The target is an aldehyde-activating protein from Sphingorhabdus, possibly a single domain of it, and the binder is an 86-residue minibinder.

Target sequence: MKASCQCGQLHVTVPGPTSSIVVCHCIACQKRTGSPFGEAAYYPHDQVNIEGASKQFTRPTDLGGTFDQFFCEECGTTVFMRGTKNPDVTGIPIGLFDDAHMMQPIRSVWEDRRHPWVEISTATQHFPRARVD

Starting binder: GLEDILKATNAIDFIMKFADEMGSKKAATEMIDLYKNNPEFRKKLEELAKKAKKSKNMQELLKALKEGDEKKAKEKLDDMANFPAQ

This is the structural model for those sequences.
């Protein structure tokens, strides 16, 4: 399966679909996407083949550590993400996949920032913030 | 259930499915119990840890399960089940 930036220069290849899909309503995910929420698939780092040139933006997170966003220098699309609290995985925004229709989210996090008109019909796990109580 | 958890093909899928099933309050205690008392669960977890031998989180989780260290197991489960970019 292939995911790419808007111009195609930066792209990633993964073995296939995953059920490790999360919707996040936090402000950082809203700002990153320019959308009312973000949705990403998470793969083991060694399953993600990356091609093309990227730039990195790094920010701290509420849980400690940093979050790294990698975007295309030409078109600005964030194509993959990594974090220091869970360095063994790479996150890929699901909307960048050519065939994302098979990757429905089960989990919806940071719902204390969810817009009231947004409902994730496939989500069975709902959290006000992270998955911690 | 447990059958779906045991079908996982990688560590992140395994941990995410486990956390979904057990919830964050019980996940560490339940994983310690299953590791100790369920040979199929233990074998699967150790298989995935072997594939992920460079993963500090996975190795520290496995150590915590062997020692029955609930606090450390919860810490690692939370780290692995949460991708804080969200």
């Amino acid at each position: 399966m292939k995911a790419s930036c808007q111009c195609g220069q930066l792209h990633v290849t993964v073995p296939g679909p995953t059920s490790s899909i999360v919707v996040c309503h936090c402000i950082a995910c809203q700002k990153r996407t320019g959308s009312p929420f973000g949705e990403a698939a998470y793969y083991p780092h060694d399953q993600v083949n990356i091609e093309g040139a990227s730039k990195q933006f790094t920010r701290p997170t509420d849980l400690g550590g940093t979050f790294d966003q990698f975007f295309c220098e030409e078109c600005g699309t964030t194509v993959f993400m990594r974090g220091t609290k869970n360095p063994d995985v790479t996150g890929i925004p699901i909307g960048l996949f050519d065939d994302a229709h098979m990757m429905q989210p089960i989990r919806s996090v940071w719902e204390d920032r969810r817009h009231p008109w947004v409902e994730i019909s496939t989500a069975t796990q709902h959290f006000p913030r992270a998955r911690v109580d | 259930g447990l059958e779906d958890i045991l079908k996982a093909t990688n560590a992140i899928d395994f941990i995410m499915k486990f956390a979904d099933e057990m919830g964050s309050k019980k996940a560490a205690t339940e994983m310690i119990d299953l590791y100790k008392n369920n040979p199929e669960f233990r074998k699967k977890l150790e298989e995935l840890a072997k594939k992920a031998k460079k993963s500090k989180n996975m190795q520290e989780l496995l150590k915590a399960l062997k020692e029955g260290d609930e606090k450390k197991a919860k810490e690692k489960l939370d780290d692995m089940a949460n991708f804080p970019a969200q």

The site spans target strands bearing Tyr42, Phe67, Met81 and Val89, neighbouring loops, and the basic residues Lys85, Arg107 and Arg131. The binder meets it mainly through helix 2, helix 6 and its C-terminal tail. Every structure and binding outcome here is computed, and none is measured. Each variant is compared with the parent sequence, the best design up to that point.

M80T is predicted to diminish binding. Binder Met80, in helix 6, hydrogen-bonds through its backbone to target Asn86, whereas the variant cannot be placed with confidence. Threonine keeps that backbone but is a poorer helix former, which may unsettle the segment.

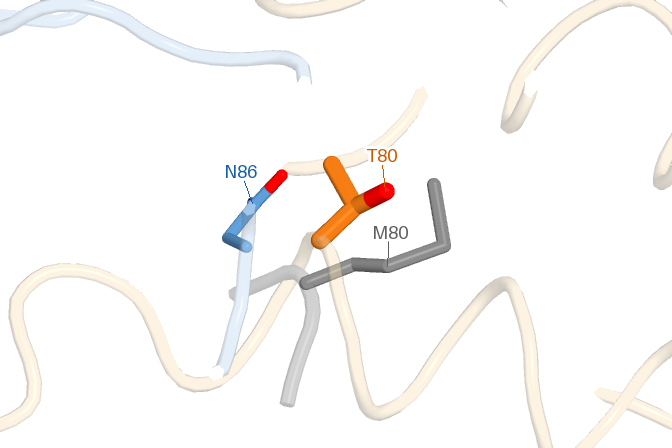
M80T near target Asn86, with the old side chain gray, the new one orange and target residues blue. The close-ups each come from a single predicted structure, whose polar contacts are dashed; the text follows the consensus of the predictions, so the two can differ.

D78N+P84V leaves predicted affinity essentially unchanged, and the parent sequence stays. In helix 6, Asn78 keeps the aspartate's contact with target Val132 and adds hydrogen bonds to Arg131 and the Asp133 backbone. In the tail, Val84 retains proline's contacts with target Thr61 and Leu63 but loses Lys85, as does the salt bridge from binder Asp79. Gains and losses may cancel.

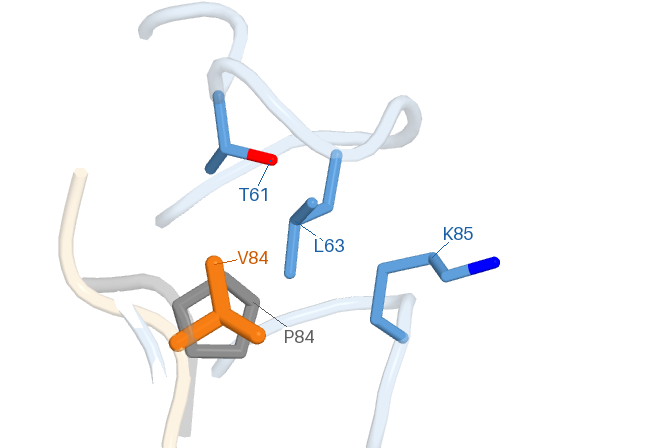
P84V beside target Thr61, Leu63 and Lys85.

With M80P, the modelled interaction gets weaker, and no reliable pose emerges. Proline lacks a backbone NH and tends to break helices, so, like threonine, it may distort the stretch that bonds to target Asn86.

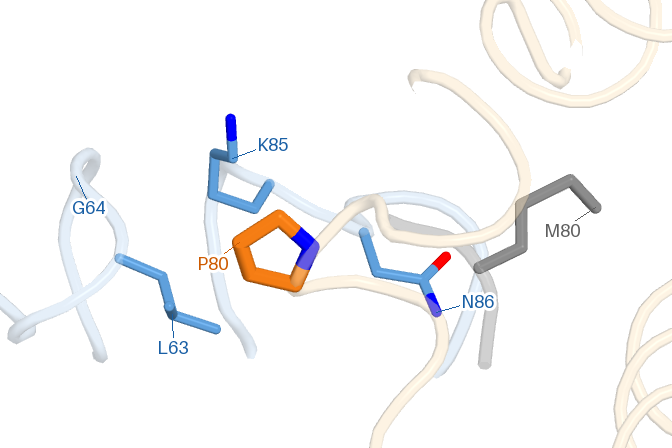
M80P laid onto the earlier design's pose, near target Leu63, Gly64, Lys85 and Asn86.

Q86M is expected to reduce affinity. The binder's terminal Gln86 only grazes target Cys26, Arg59 and Trp110, and the methionine variant's placement is uncertain. Such faint contacts do not explain the loss.

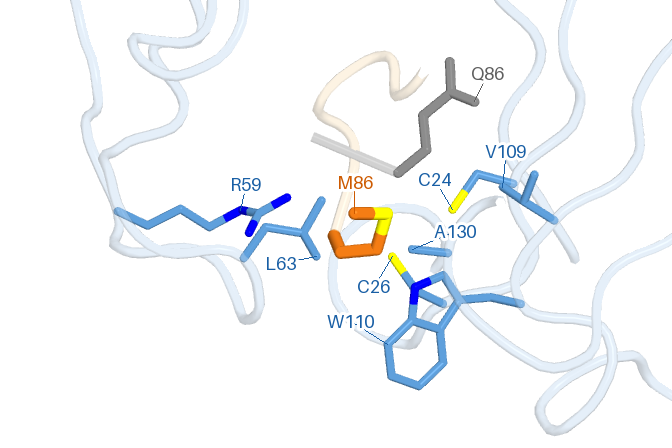
Q86M near target Cys24, Cys26, Arg59 and Trp110.

For I12L+S24P, predicted affinity rises, and this becomes the parent sequence. In helix 2, Ile12 rests on target Pro44 and Val89; leucine, branching farther from the backbone, also reaches Ser20, Tyr42 and Tyr43. In the following loop, Pro24 gives up serine's hydrogen bond to target Asp133, keeps Val132 and adds Phe127. Both changes extend nonpolar contact, and either could be responsible.

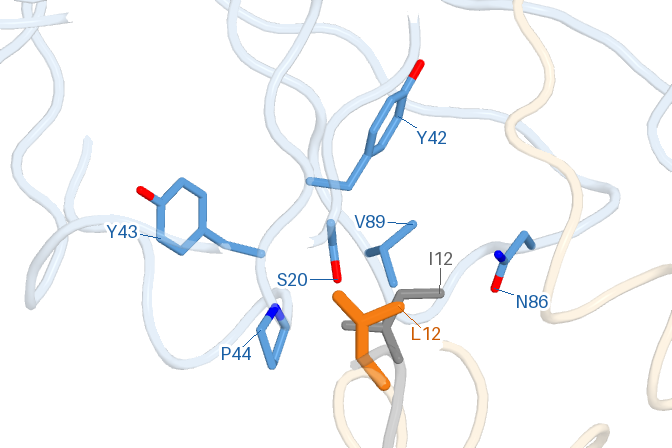
I12L among target Ser20, Tyr42, Tyr43, Pro44 and Val89.

M16D is predicted to boost binding and is carried forward. Met16, in helix 2, simply lies against target Arg107. Aspartate forms salt bridges with target Arg107 and Arg131, a hydrogen bond to Ser20 and a backbone bond to Arg131. The backbone of binder Ala81 also engages that arginine. A carboxylate appears to suit this positive patch better than a nonpolar chain.

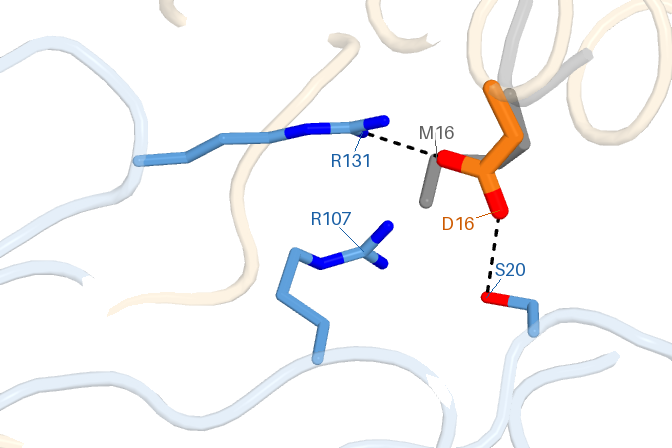
M16D with target Ser20, Arg107 and Arg131.

D20E+P84L makes the modelled interaction stronger, giving a new parent sequence. In helix 2, Glu20 loses aspartate's hydrogen bond to target Gln125 and salt bridge to Arg131, and now only skims the surface. Position 84 leaves target Thr61 and Leu63, its leucine settling against Tyr42, Phe67, Met81, Arg82 and Val89. Binder Phe83, which occupied this largely hydrophobic pocket at the start, gains target Ser20 and Val22. The repacked tail plausibly drives the gain, though neither change is tested alone.

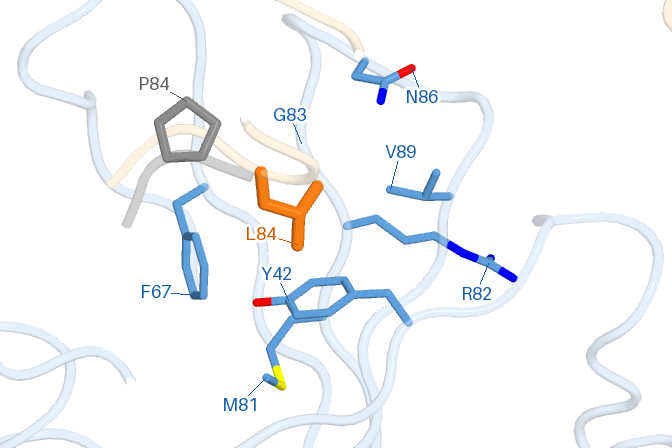
P84L against target Tyr42, Phe67, Met81, Arg82 and Val89.

With S55R+L84R, predicted affinity falls sharply, and the complex has no dependable pose. The parent's loop residue Ser55 hydrogen-bonds to target Asp88, while Leu84 fills the pocket. Burying a charge there would be costly, but the arginine at 55 may share the blame.

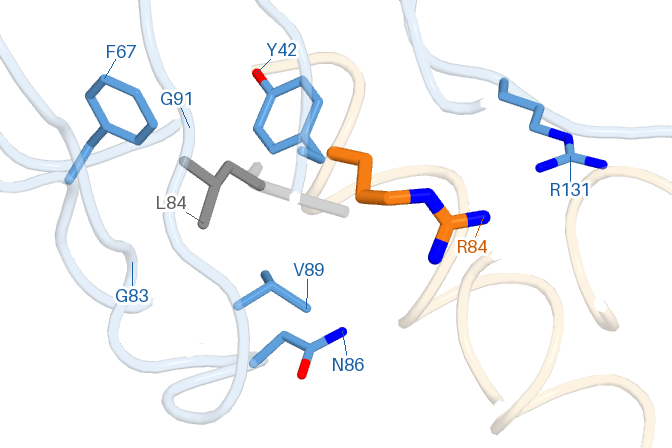
L84R near target Tyr42, Phe67, Val89 and Arg131.

N82R+L84V is expected to reduce affinity greatly, again without a trustworthy pose. Binder Asn82, in helix 6, hydrogen-bonds to the backbone of target Arg131 and Val132; arginine would bring bulk and like charge there. Valine may be too short for Leu84's pocket, although it was tolerated earlier, when position 84 faced target Thr61 and Leu63.

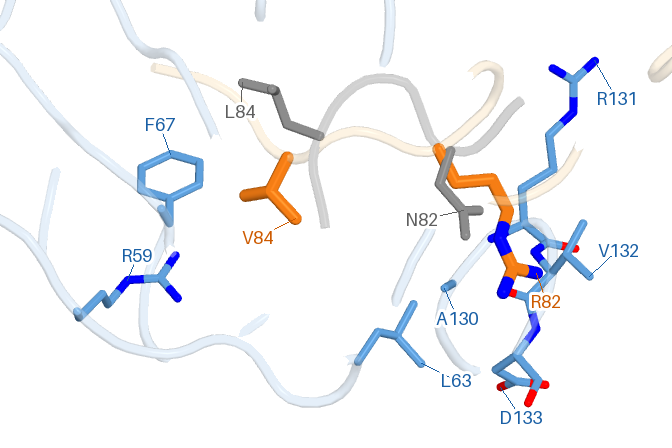
L84V and N82R laid onto the earlier design's pose, near target Phe67, Arg131 and Val132.

D16Q+A81Y weakens the modelled interaction severely and leaves the binding mode unresolved. Glutamine lacks the charge that pairs binder Asp16 with target Arg107 and Arg131. Tyrosine adds a large ring in helix 6, where Ala81 comes close enough for a backbone bond to target Arg131. Lost attraction, crowding or both could be at work.

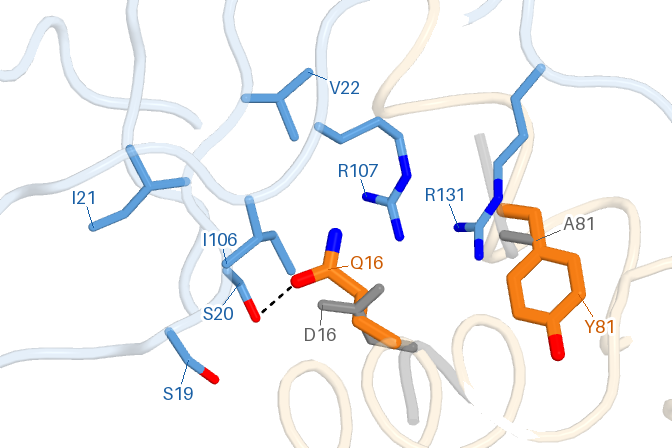
D16Q and A81Y near target Ser20, Arg107 and Arg131.

A19G+D79N is predicted to diminish binding substantially. Binder position 19 has only marginal contact before and after, but glycine may loosen helix 2. In helix 6, neutral Asn79 loses aspartate's salt bridge and packing with target Lys85, and binder Asn82 loses its bond to the target Val132 backbone. The changes cannot be weighed separately.

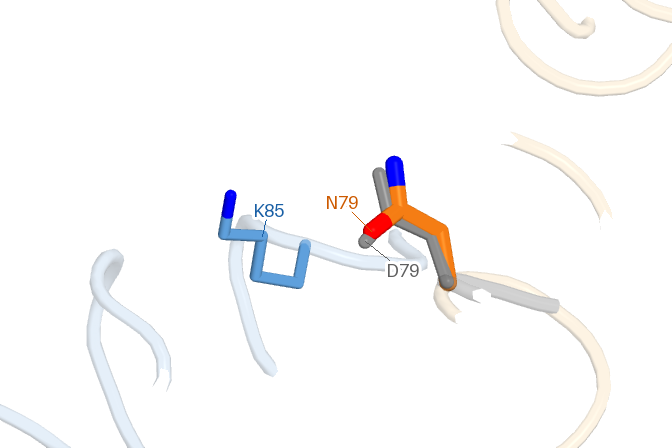
D79N beside target Lys85.

Predicted affinity under E20Y+L84Q falls steeply. Tyr20 makes firmer contact than glutamate, hydrogen-bonding to target Thr124 and leaning on Gln125. Polar Gln84, however, touches target Val22 and Tyr42 while abandoning Phe67, Met81, Arg82 and Val89. Binder Pro24 also loses target Phe127 and Arg131. The vacated pocket is a likely cause, though tyrosine may contribute.

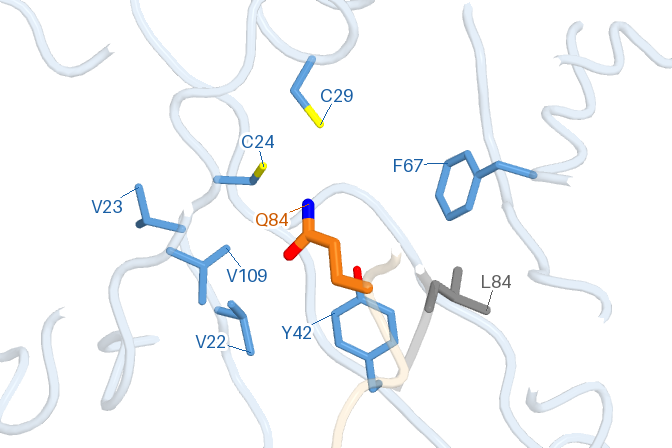
L84Q near target Val22, Tyr42 and Phe67.

D16T+D79P is expected to reduce affinity heavily, and no convincing pose is found. It removes the binder carboxylates that pair with target Arg107 and Arg131 (Asp16) and with Lys85 (Asp79). Proline may also disrupt helix 6, so lost charge is not the only possible explanation.

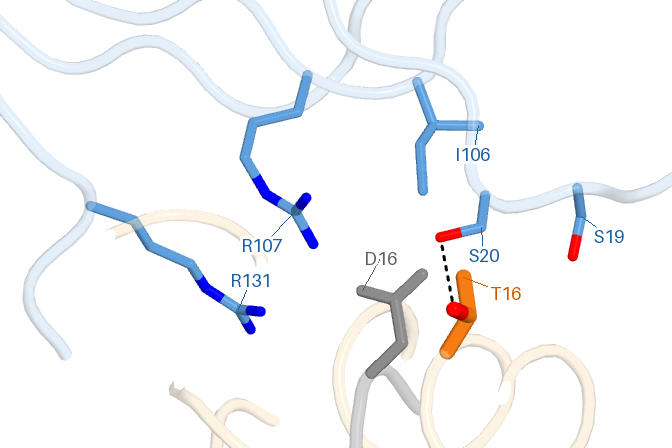
D16T near target Ser20, Arg107 and Arg131.

With L12K, the modelled interaction gets much weaker. Lysine keeps leucine's contacts with target Tyr43, Pro44 and Val89 and hydrogen-bonds to Ser20 and the Tyr42 backbone. Yet binder Asn10 leaves target Pro44, and binder Asp16 loses its salt bridge to Arg107 and backbone bond to Arg131. The new polar contacts apparently cannot offset placing a charge on this nonpolar patch and disturbing its neighbours.

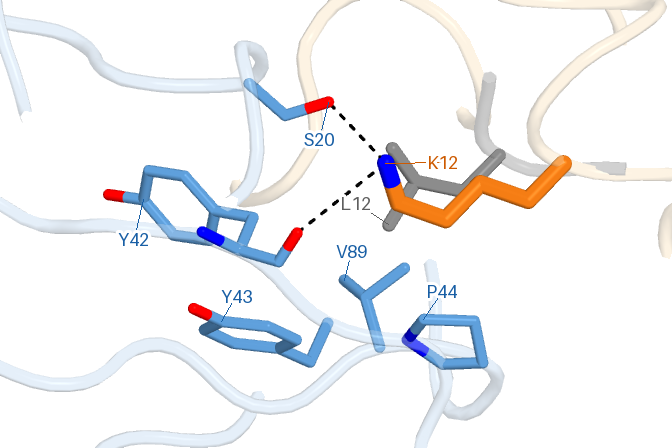
L12K among target Ser20, Tyr42, Tyr43, Pro44 and Val89.

E20M is predicted to diminish binding markedly. Like glutamate, methionine merely brushes target Gln125 and Arg131, so direct contacts explain little. Elsewhere, binder Pro24, Asp79 and Asn82 lose contacts with target Arg131, Lys85 and Val132, respectively. Negative charge at 20 may help at a distance on this basic surface, which would also fit the tyrosine variant.

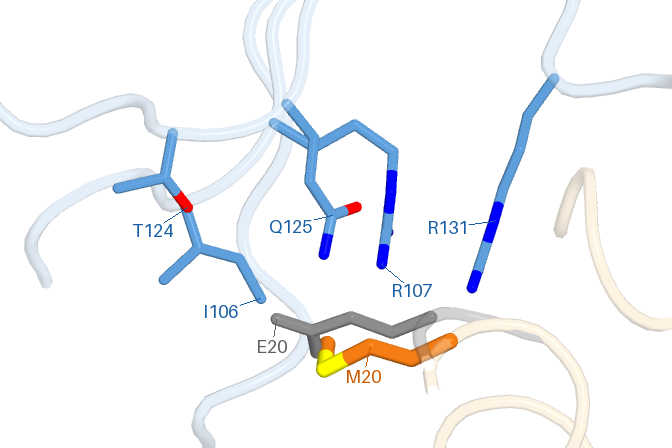
E20M near target Ile106, Arg107, Thr124, Gln125 and Arg131.

For L12V+N82D, predicted affinity falls a long way. The shorter Val12 holds target Pro44 and Val89 but no longer reaches Tyr42 or Tyr43. Asp82 touches target Val132 without asparagine's hydrogen bonds to the Arg131 and Val132 backbone, perhaps because a carboxylate cannot donate them. Either loss could matter.

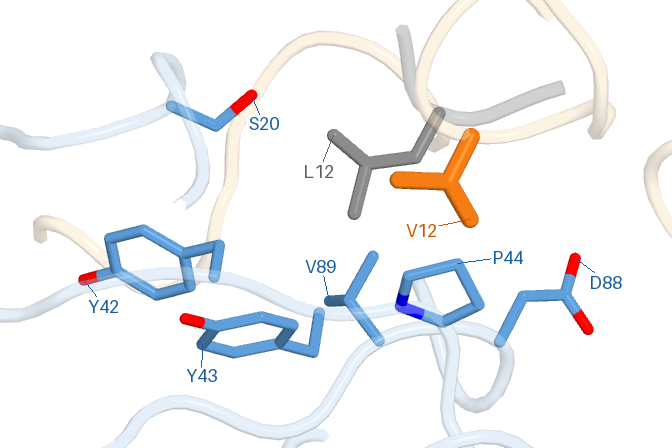
L12V near target Tyr42, Tyr43, Pro44 and Val89.

Q86W is expected to reduce affinity. In this parent sequence, Gln86 sits against target Cys24, Cys26 and Trp110, with a backbone bond to Arg59. Tryptophan keeps the cysteines but trades Trp110 and Arg59 for Phe67 and a backbone bond to Asp62. Binder Leu84 loses target Phe67, suggesting that the large ring competes with it.

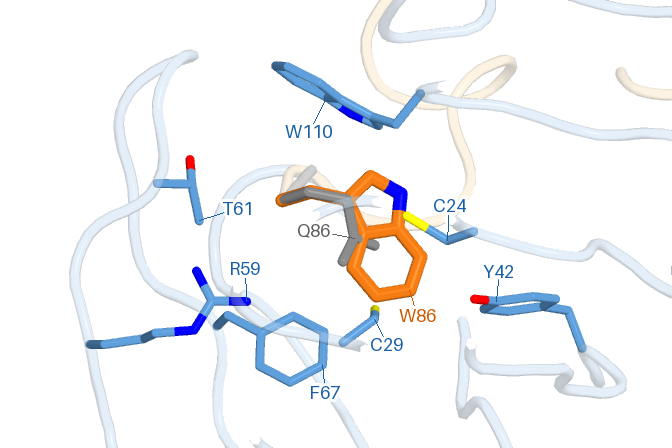
Q86W near target Cys24, Arg59, Phe67 and Trp110.

The best design overall carries I12L+M16D+D20E+S24P+P84L. Its predicted binding is far stronger than that of the starting binder, and its modelled interface is confident.

Final binder: GLEDILKATNALDFIDKFAEEMGPKKAATEMIDLYKNNPEFRKKLEELAKKAKKSKNMQELLKALKEGDEKKAKEKLDDMANFLAQ

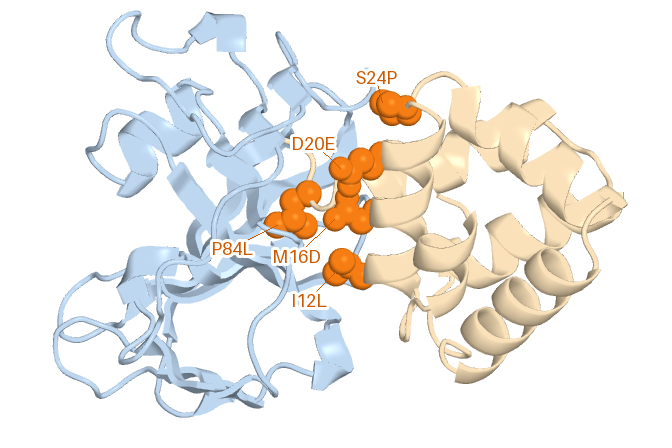
The final complex, target pale blue and binder pale orange, with side chains that differ from the start as orange spheres.

The predictions favor a binder that combines hydrophobic packing with acidic side chains facing the target's basic residues. Leucine suits binder position 12, against target Tyr42, Tyr43, Pro44 and Val89, and position 84, in the pocket around target Phe67 and Met81, with binder Phe83 alongside. Aspartate at 16, facing target Arg107 and Arg131, is the best-supported gain because it is tested alone. Single changes also support keeping glutamate at 20, methionine at 80 and glutamine at 86.

Evidence from paired changes, which is less certain, favors Pro24 against target Phe127 and Val132, Asp79 opposite target Lys85, a small residue at 81, and Asn82 bonding to the target backbone. The predictions disfavor charged, polar or shorter replacements for Leu12 and Leu84, neutral residues in place of the interface carboxylates at 16, 20 and 79, poor helix formers at 79 and 80, and a bulky ring at the C-terminus.